Student: A tryptophan sits on a strand of our target, a bacterial IS1 family transposase, where a 75-residue minibinder meets it.

The target sequence is: MNKLTTEKQVAVIASLVEGNSIRATARMTGVDKNTVMSLLVRAGKACKEYQDKTFVDLGCKVIQCDEIWSFCYAKAKNIPSGFHGVVGIGDVWTWVAIDAETKLVPHWHIGLRNAADATAFIKGLAPRLANRVQLTTDGHKAYVRAVEKAFRGNIDFSQLVKIYGEGPGPQGKYSPGECIGTREEIIVSGLCRITPCGL

The starting binder is: MSRIRKFIKYILKRGFDDSDVDDDFDFDDDDDDDDDDDDKKKKKYLLRKERNKIQLLLPKDLKSKILPEIIDKLE

Here is the predicted structure of the unmutated complex.
């Protein structure tokens, strides 16, 4: 009875993918706001199922990972007293793995920015890959343990560590100097270092 | 890494333009009076998570290829 036509489902999903608000999407499509929200939840589940079923045996060679900040209700620094730690309030972090060549997103993870979420993210990525890959992340330290747990050394892993220049004067008390570049820090090399015992 | 970070931020932040911030967020708060406050906040968090999933799977370049399969699963 309340089932949308395929055309309206497409219009709602396309609007949400373009980043329109739920309220704007409802106005633009003529679909009730609560129906837009229900469709969003169902589409997200379908996308996850599609990812889990289809994104396997991926032939990616170079993968880059990053964590993208967002928030729900309030930014973590703006959470009212008494609400810290409440599920569903505060920062939302989206961990993304992307194939540098094709821009396919083989895996993502949504949660917080801690070691447990880093581990869940990397453990979800590893089974999707058909080949040994070059993995490059930012300097987030949680990646080191997560990658070790998930790949057990069967990976080429580097981190891009930011290099900061001297800021104008000692303003570092309130902000860091400007980022002037990056350097690659090799964490795990694919070269098997067969060192003879005792040599 | 900067280019990839900007690309992903563009994909995920299209619904978070600072000029339009909180329209849906404030609307949900306006609907919430008392006993459902924690449930409303969990719903907003869930909606954000689901939005990110569709935005990451259905980028503009690929939605014509994947979207029909997603629509079929909604049936």
């Amino acid at each position: 009875m309340n089932k949308l036509t395929t055309e309206k489902q497409v219009a709602v999903i396309a609007s949400l993918v373009e980043g329109n608000s739920i309220r704007a999407t409802a106005r633009m499509t003529g679909v009730d706001k609560n129906t837009v929200m229900s469709l969003l939840v169902r589409a997200g589940k379908a996308c996850k199922e599609y990812q889990d079923k289809t994104f396997v045996d991926l032939g990616c060679k170079v993968i880059q990972c990053d964590e993208i900040w967002s928030f729900c209700y309030a930014k973590a620094k703006n959470i009212p007293s008494g609400f810290h730690g409440v599920v569903g309030i505060g920062d939302v972090w989206t961990w993304v793995a992307i194939d540098a060549e094709t821009k396919l997103v083989p895996h993502w993870h949504i949660g917080l920015r801690n070691a447990a979420d880093a581990t869940a993210f990397i453990k979800g990525l590893a089974p999707r890959l058909a080949n040994r890959v070059q993995l490059t992340t930012d300097g987030h330290k949680a990646y080191v343990r997560a990658v070790e747990k998930a790949f057990r050394g069967n990976i080429d892993f580097s981190q891009l560590v930011k290099i900061y220049g001297e800021g104008p004067g000692p303003q570092g008390k309130y902000s860091p100097g400007e980022c002037i570049g990056t350097r690659e820090e090799i964490i795990v090399s694919g070269l098997c270092r067969i060192t003879p015992c005792g040599l | 890494m900067s280019r990839i970070r900007k690309f992903i931020k563009y994909i995920l932040k299209r619904g978070f333009d600072d000029s339009d911030v909180d329209d849906d967020f404030d609307f949900d708060d306006d609907d919430d009076d008392d006993d459902d406050d924690d449930d409303k906040k969990k719903k907003k968090y869930l909606l954000r998570k689901e939005r990110n999933k569709i935005q990451l799977l259905l980028p503009k370049d690929l939605k014509s290829k994947i979207l029909p399969e997603i629509i079929d699963k909604l049936e």

Tutor: That residue is the target's Trp108. Every structure and outcome here is computed, and none comes from an experiment.

Student: What does E50H do in the binder's third helix?

Tutor: Glu50 lies against target Leu40, Val41 and Gly44 and hydrogen-bonds to the Lys45 backbone. The mutant scores above the start and becomes the current lead. Histidine keeps the packing without that bond, so shedding the negative charge may be what helps.

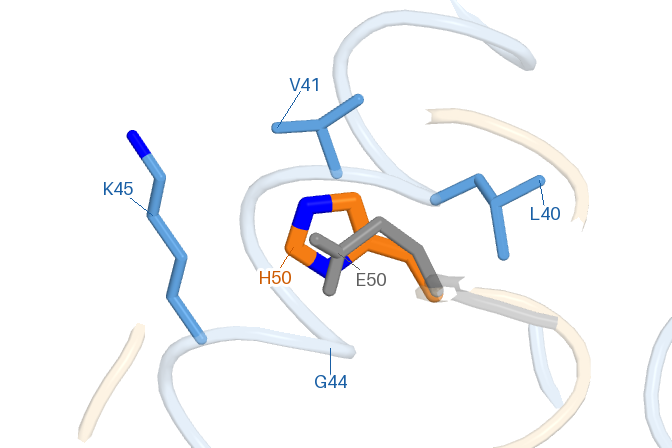
E50H is shown with the old side chain gray, the new one orange, and target Leu40, Val41, Gly44 and Lys45 blue. Here and below, any dashes link polar atoms that lie close in one sampled model; the description keeps to bonds found in a majority of the models.

Student: And I54M, a turn further along?

Tutor: Ile54 nestles among target Leu16, Val17, Leu40, Ala43 and Cys47. Predicted affinity is lower than the current lead's. Methionine keeps those neighbors and adds target Ile13, but this hydrophobic pocket probably prefers a shorter, less flexible side chain.

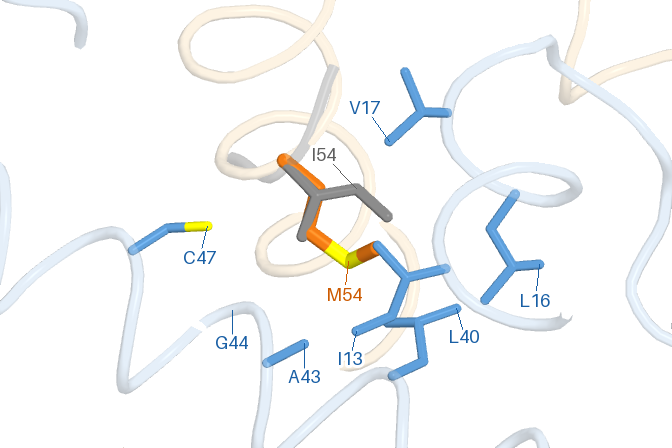
I54M is shown among target Ile13, Leu16, Val17, Leu40, Ala43 and Cys47.

Student: How about D20E/R48T/I70T/I71V?

Tutor: Asp20, in the second helix, has no steady partner, and Arg48, in the third, grazes target Ser70 and Cys72. In the fourth, Ile70 meets target Ala46, Cys47 and Tyr50, while Ile71 meets target Gln9 and Val10. The combination is computed to be unfavorable. The binder sits differently, with Thr48 against target Cys72 and the other three lacking stable contacts. Shrinking both isoleucines may cost hydrophobic packing, though no mutation is isolated.

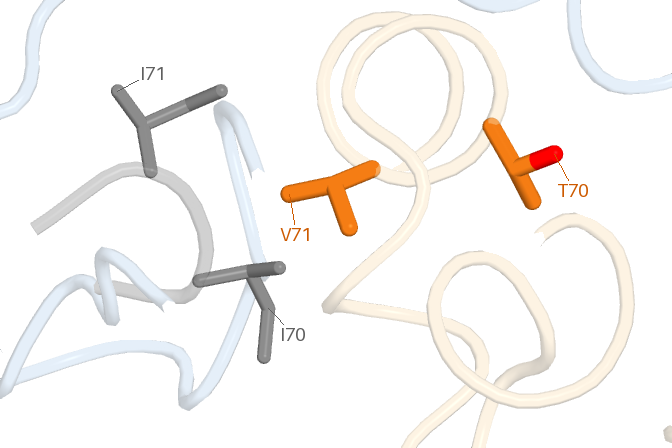
I70T/I71V is shown with the old binder laid onto the new pose.

Student: What about D18L, in the loop after the first helix?

Tutor: Asp18 only brushes target Lys75. The mutation is predicted to be very damaging, leaving no reliable placement for the binder. So faint a contact doesn't explain that.

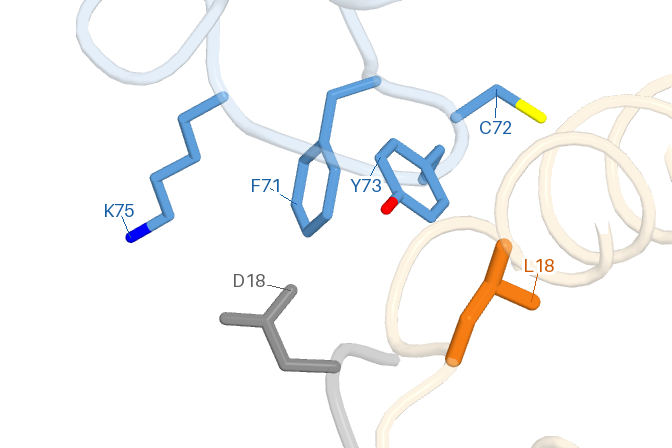
D18L is overlaid on the earlier pose beside target Phe71, Cys72, Tyr73 and Lys75.

Student: What happens with K13Q/V21T/L57Y/L67S?

Tutor: Loop residue Lys13 skims target Trp69, and second-helix Val21 skims target Tyr73. Third-helix Leu57 rests on target Cys47, Tyr50 and Phe55, and fourth-helix Leu67 on target Ile13. This mutant scores far below the current lead and cannot be placed with confidence. Tyrosine may crowd its site and serine may forfeit hydrophobic contact, but the four effects can't be separated.

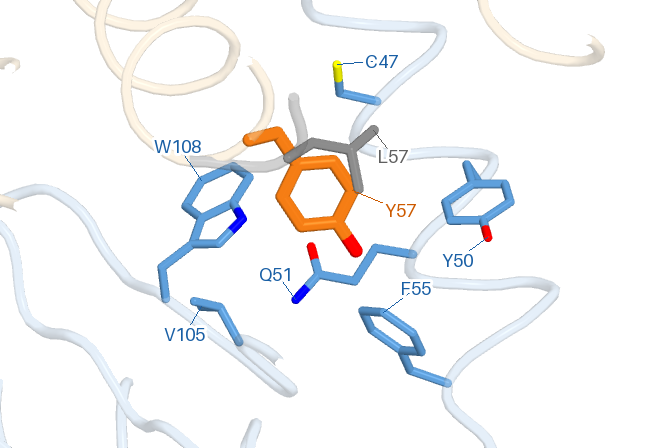
L57Y is shown with target Cys47, Tyr50, Gln51, Phe55, Val105 and Trp108.

Student: And L58E, in the loop after the third helix?

Tutor: The binder's Leu58 touches target Val17 and Cys47. Glutamate is predicted to destabilize the complex severely, and no dependable arrangement emerges. Burying a charge against those nonpolar side chains is probably costly.

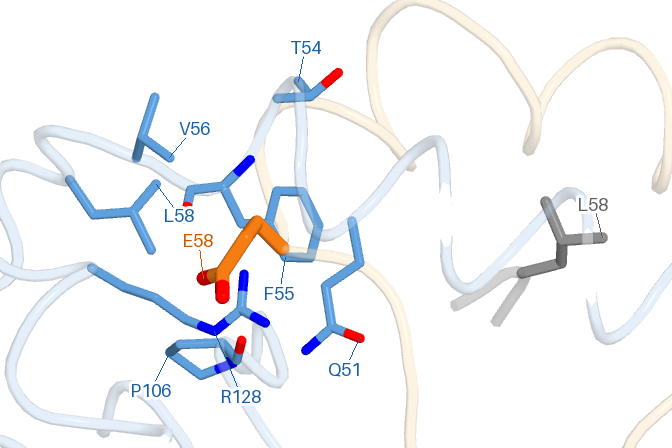
L58E is overlaid on the earlier pose near target Gln51, Thr54, Phe55 and Arg128.

Student: How does E69Q fare in the fourth helix?

Tutor: Glu69 leans on target Tyr50. Predicted affinity is far lower, and the binder's position becomes uncertain. Glutamine is similar in size, which suggests the charge matters, though this contact doesn't show why.

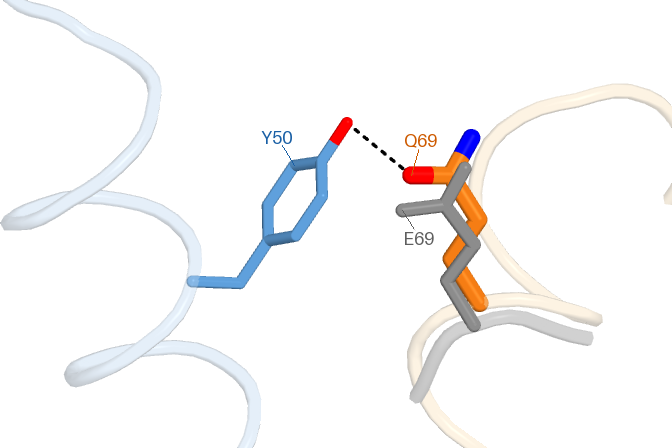
E69Q is shown beside target Tyr50.

Student: What does L58I do?

Tutor: It replaces the same leucine next to target Val17 and Cys47, and is computed to be unfavorable. Isoleucine retains both partners, while hydrogen bonds to target Ile22 and Thr6 disappear elsewhere. Leucine's shape seems to matter as well as its hydrophobicity.

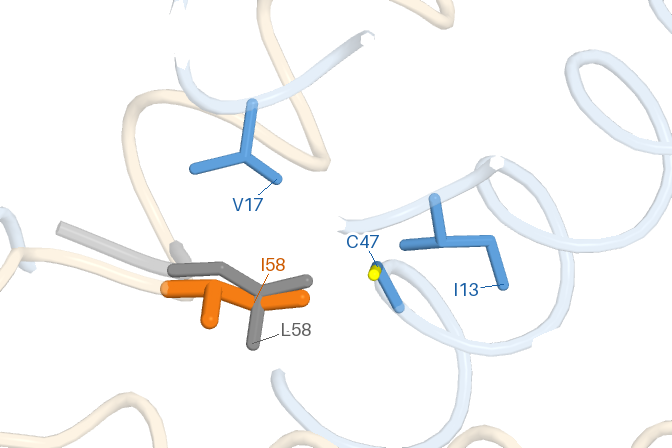
L58I is shown with target Ile13, Val17 and Cys47.

Student: And R5E, in the first helix?

Tutor: Arg5 forms a salt bridge with target Asp66 and touches Ile68 on that strand. The reversal is predicted to be highly damaging, with no trustworthy binding geometry. It likely turns attraction to the aspartate into repulsion.

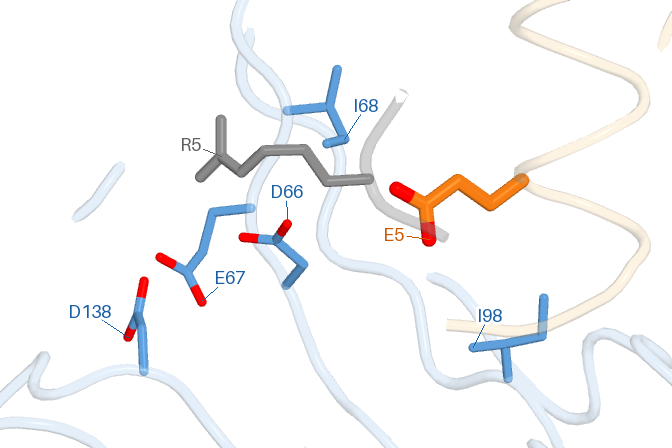
R5E is overlaid on the earlier pose near target Asp66, Glu67, Ile68 and Asp138.

Student: What comes of Y45F/K53G/K63R/K73I?

Tutor: In the third helix, Tyr45 contacts target Gly88 and Val92, and Lys53 contacts target Gly44 and Trp108. In the fourth, Lys63 touches target Ala14 and pairs with target Glu18, while Lys73 touches target Ala46 and lies near the target's own Lys53. The set is predicted to be advantageous and becomes the current lead.

Phe45 now meets target Tyr73, Val92 and Ile110, Gly53 scarcely reaches the target, Arg63 keeps the salt bridge, and Ile73 covers target Ala46 and Tyr50. Better nonpolar packing and less charge repulsion are plausible reasons, but no single mutation can take the credit.

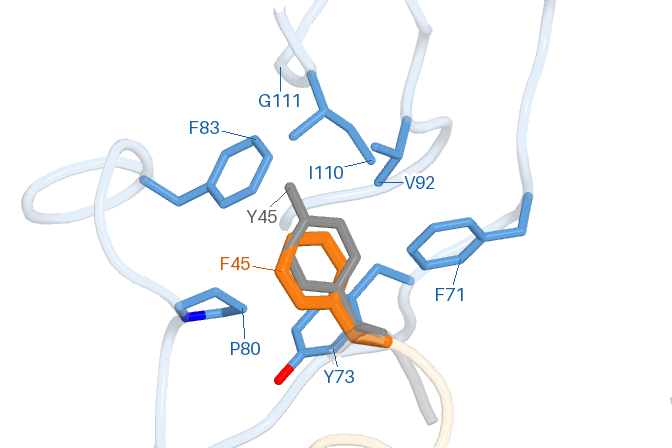
Y45F is shown with target Phe71, Tyr73, Val92 and Ile110.

Student: How about L57I?

Tutor: Leu57 now sits against target Cys47, Tyr50, Gln51 and Phe55. The mutant scores far below the current lead. The binder shifts, Ile57 holds no lasting contact, and binder Arg14 loses its salt bridge to target Glu18. Branching close to the backbone may suit neither the helix nor this pocket.

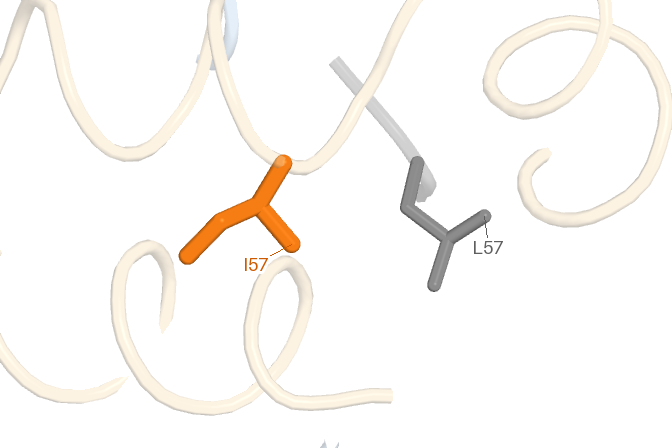
L57I is shown with the old binder laid onto the new pose.

Student: And next door, L56N?

Tutor: Leu56 presses against target Val96, Val105 and Trp108. Asparagine is predicted to destabilize the complex greatly, leaving the binding mode unresolved. Its polar amide probably finds no hydrogen-bond partners on that greasy surface.

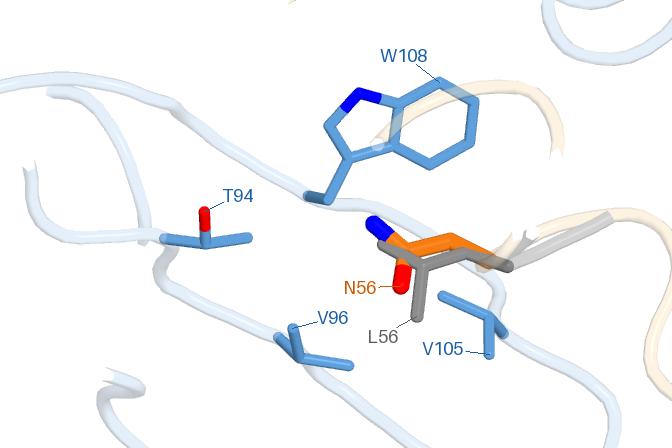
L56N is shown with target Thr94, Val96, Val105 and Trp108.

Student: What does I8F do in the first helix?

Tutor: Ile8 lies across target Ile68, Val96 and Ile98. Predicted affinity is lower with phenylalanine. The ring keeps those contacts and also reaches target Val105, but may be too bulky to sit comfortably.

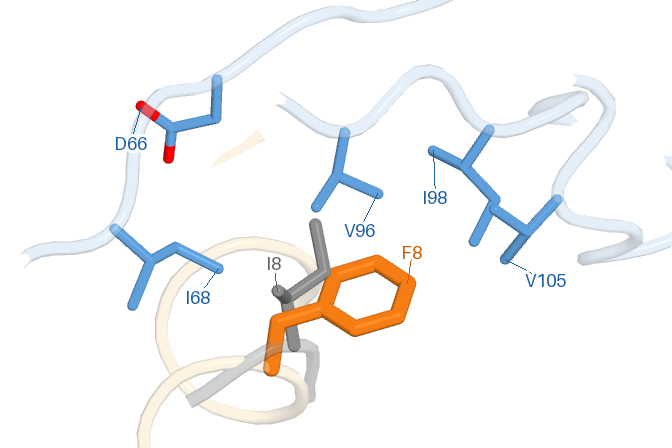
I8F is shown with target Ile68, Val96, Ile98 and Val105.

Student: What about H50Q?

Tutor: The binder's His50 adjoins target Leu40, Val41 and Gly44. Glutamine is predicted to be tolerated, scoring about level, so histidine stays. It keeps the packing and restores the bond to the target's Lys45 backbone. Since glutamate also makes that bond, avoiding negative charge seems to matter more.

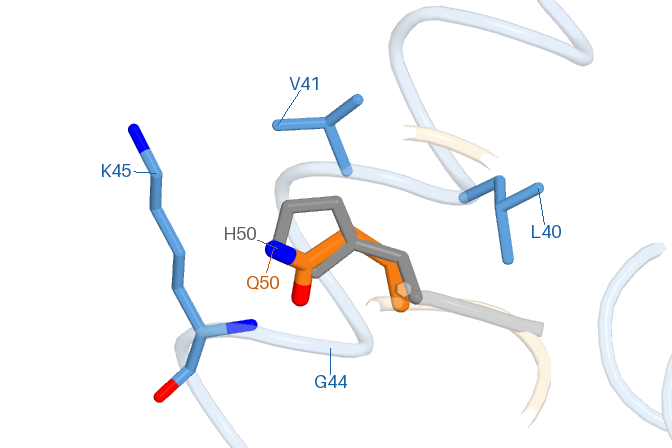
H50Q is shown with target Leu40, Val41, Gly44 and Lys45.

Student: And F7Y, in the first helix?

Tutor: Phe7 rests against target Ile98 and Lys103. Tyrosine is computed to be favorable, and this mutant becomes the current lead. Its hydroxyl may suit the lysine's polar surroundings, but the contacts are unchanged and don't explain the gain.

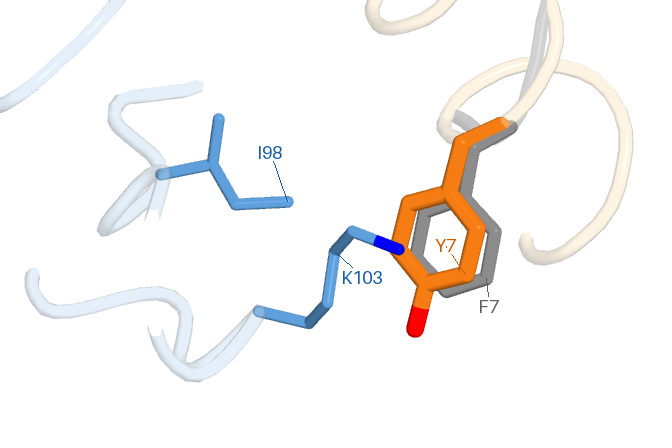
F7Y is shown with target Ile98 and Lys103.

Student: How does D24A fare in the second helix?

Tutor: Asp24 touches target Ile22 and hydrogen-bonds to its backbone. Predicted affinity is about the same, and the current lead keeps aspartate. Alanine makes only glancing contact with target Ile22 and Arg23, so the bond appears dispensable.

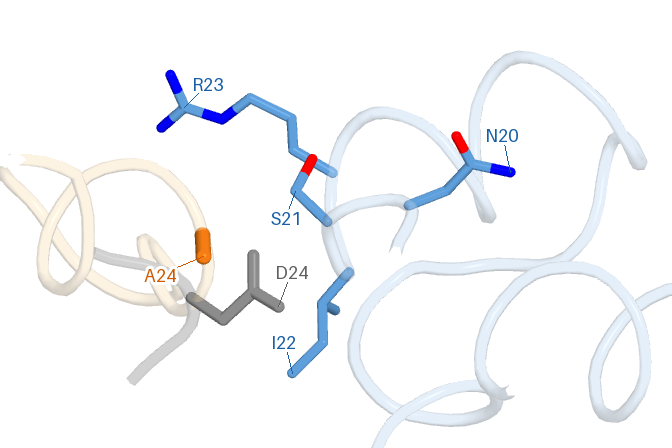
D24A is shown with target Asn20, Ser21, Ile22 and Arg23.

Student: Which design is best overall?

Tutor: The one carrying F7Y/Y45F/E50H/K53G/K63R/K73I, which scores far above the start and has a confidently predicted interface.

Its sequence is: MSRIRKYIKYILKRGFDDSDVDDDFDFDDDDDDDDDDDDKKKKKFLLRKHRNGIQLLLPKDLRSKILPEIIDILE

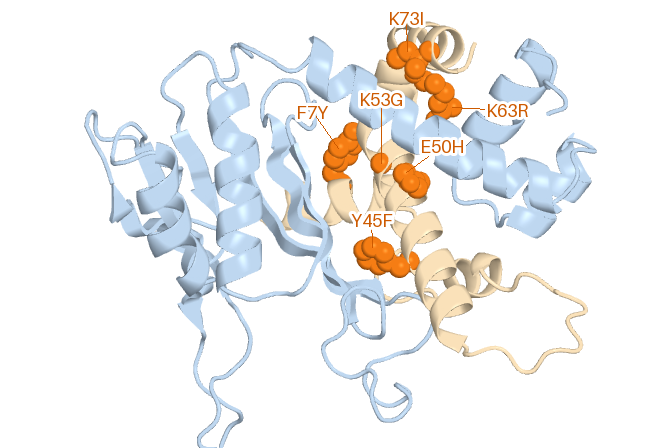
The final complex is shown with the target pale blue, the binder pale orange, and side chains that differ from the start as orange spheres.

Student: So what does this target want from a binder?

Tutor: The predictions favor a closely fitted hydrophobic center: binder Ile54, Leu57 and Leu58 against the target's helices, and Leu56 against its Trp108. In the first helix, they favor positive Arg5 opposite target Asp66, aliphatic Ile8 on the strands, and Tyr7 beside target Lys103. Binder position 50 does best with histidine or glutamine, while Asp18 and Glu69 are worth keeping for unclear reasons. The binder's Phe45, Gly53, Arg63 and Ile73 are supported only as a group, and the case for keeping Ile70 and Ile71 also rests on a combined mutant.

They disfavor polar or charged side chains in the hydrophobic center, an acid facing target Asp66, and extra bulk at binder position 8. Even swapping leucine for isoleucine at binder position 57 or 58 lowers predicted affinity.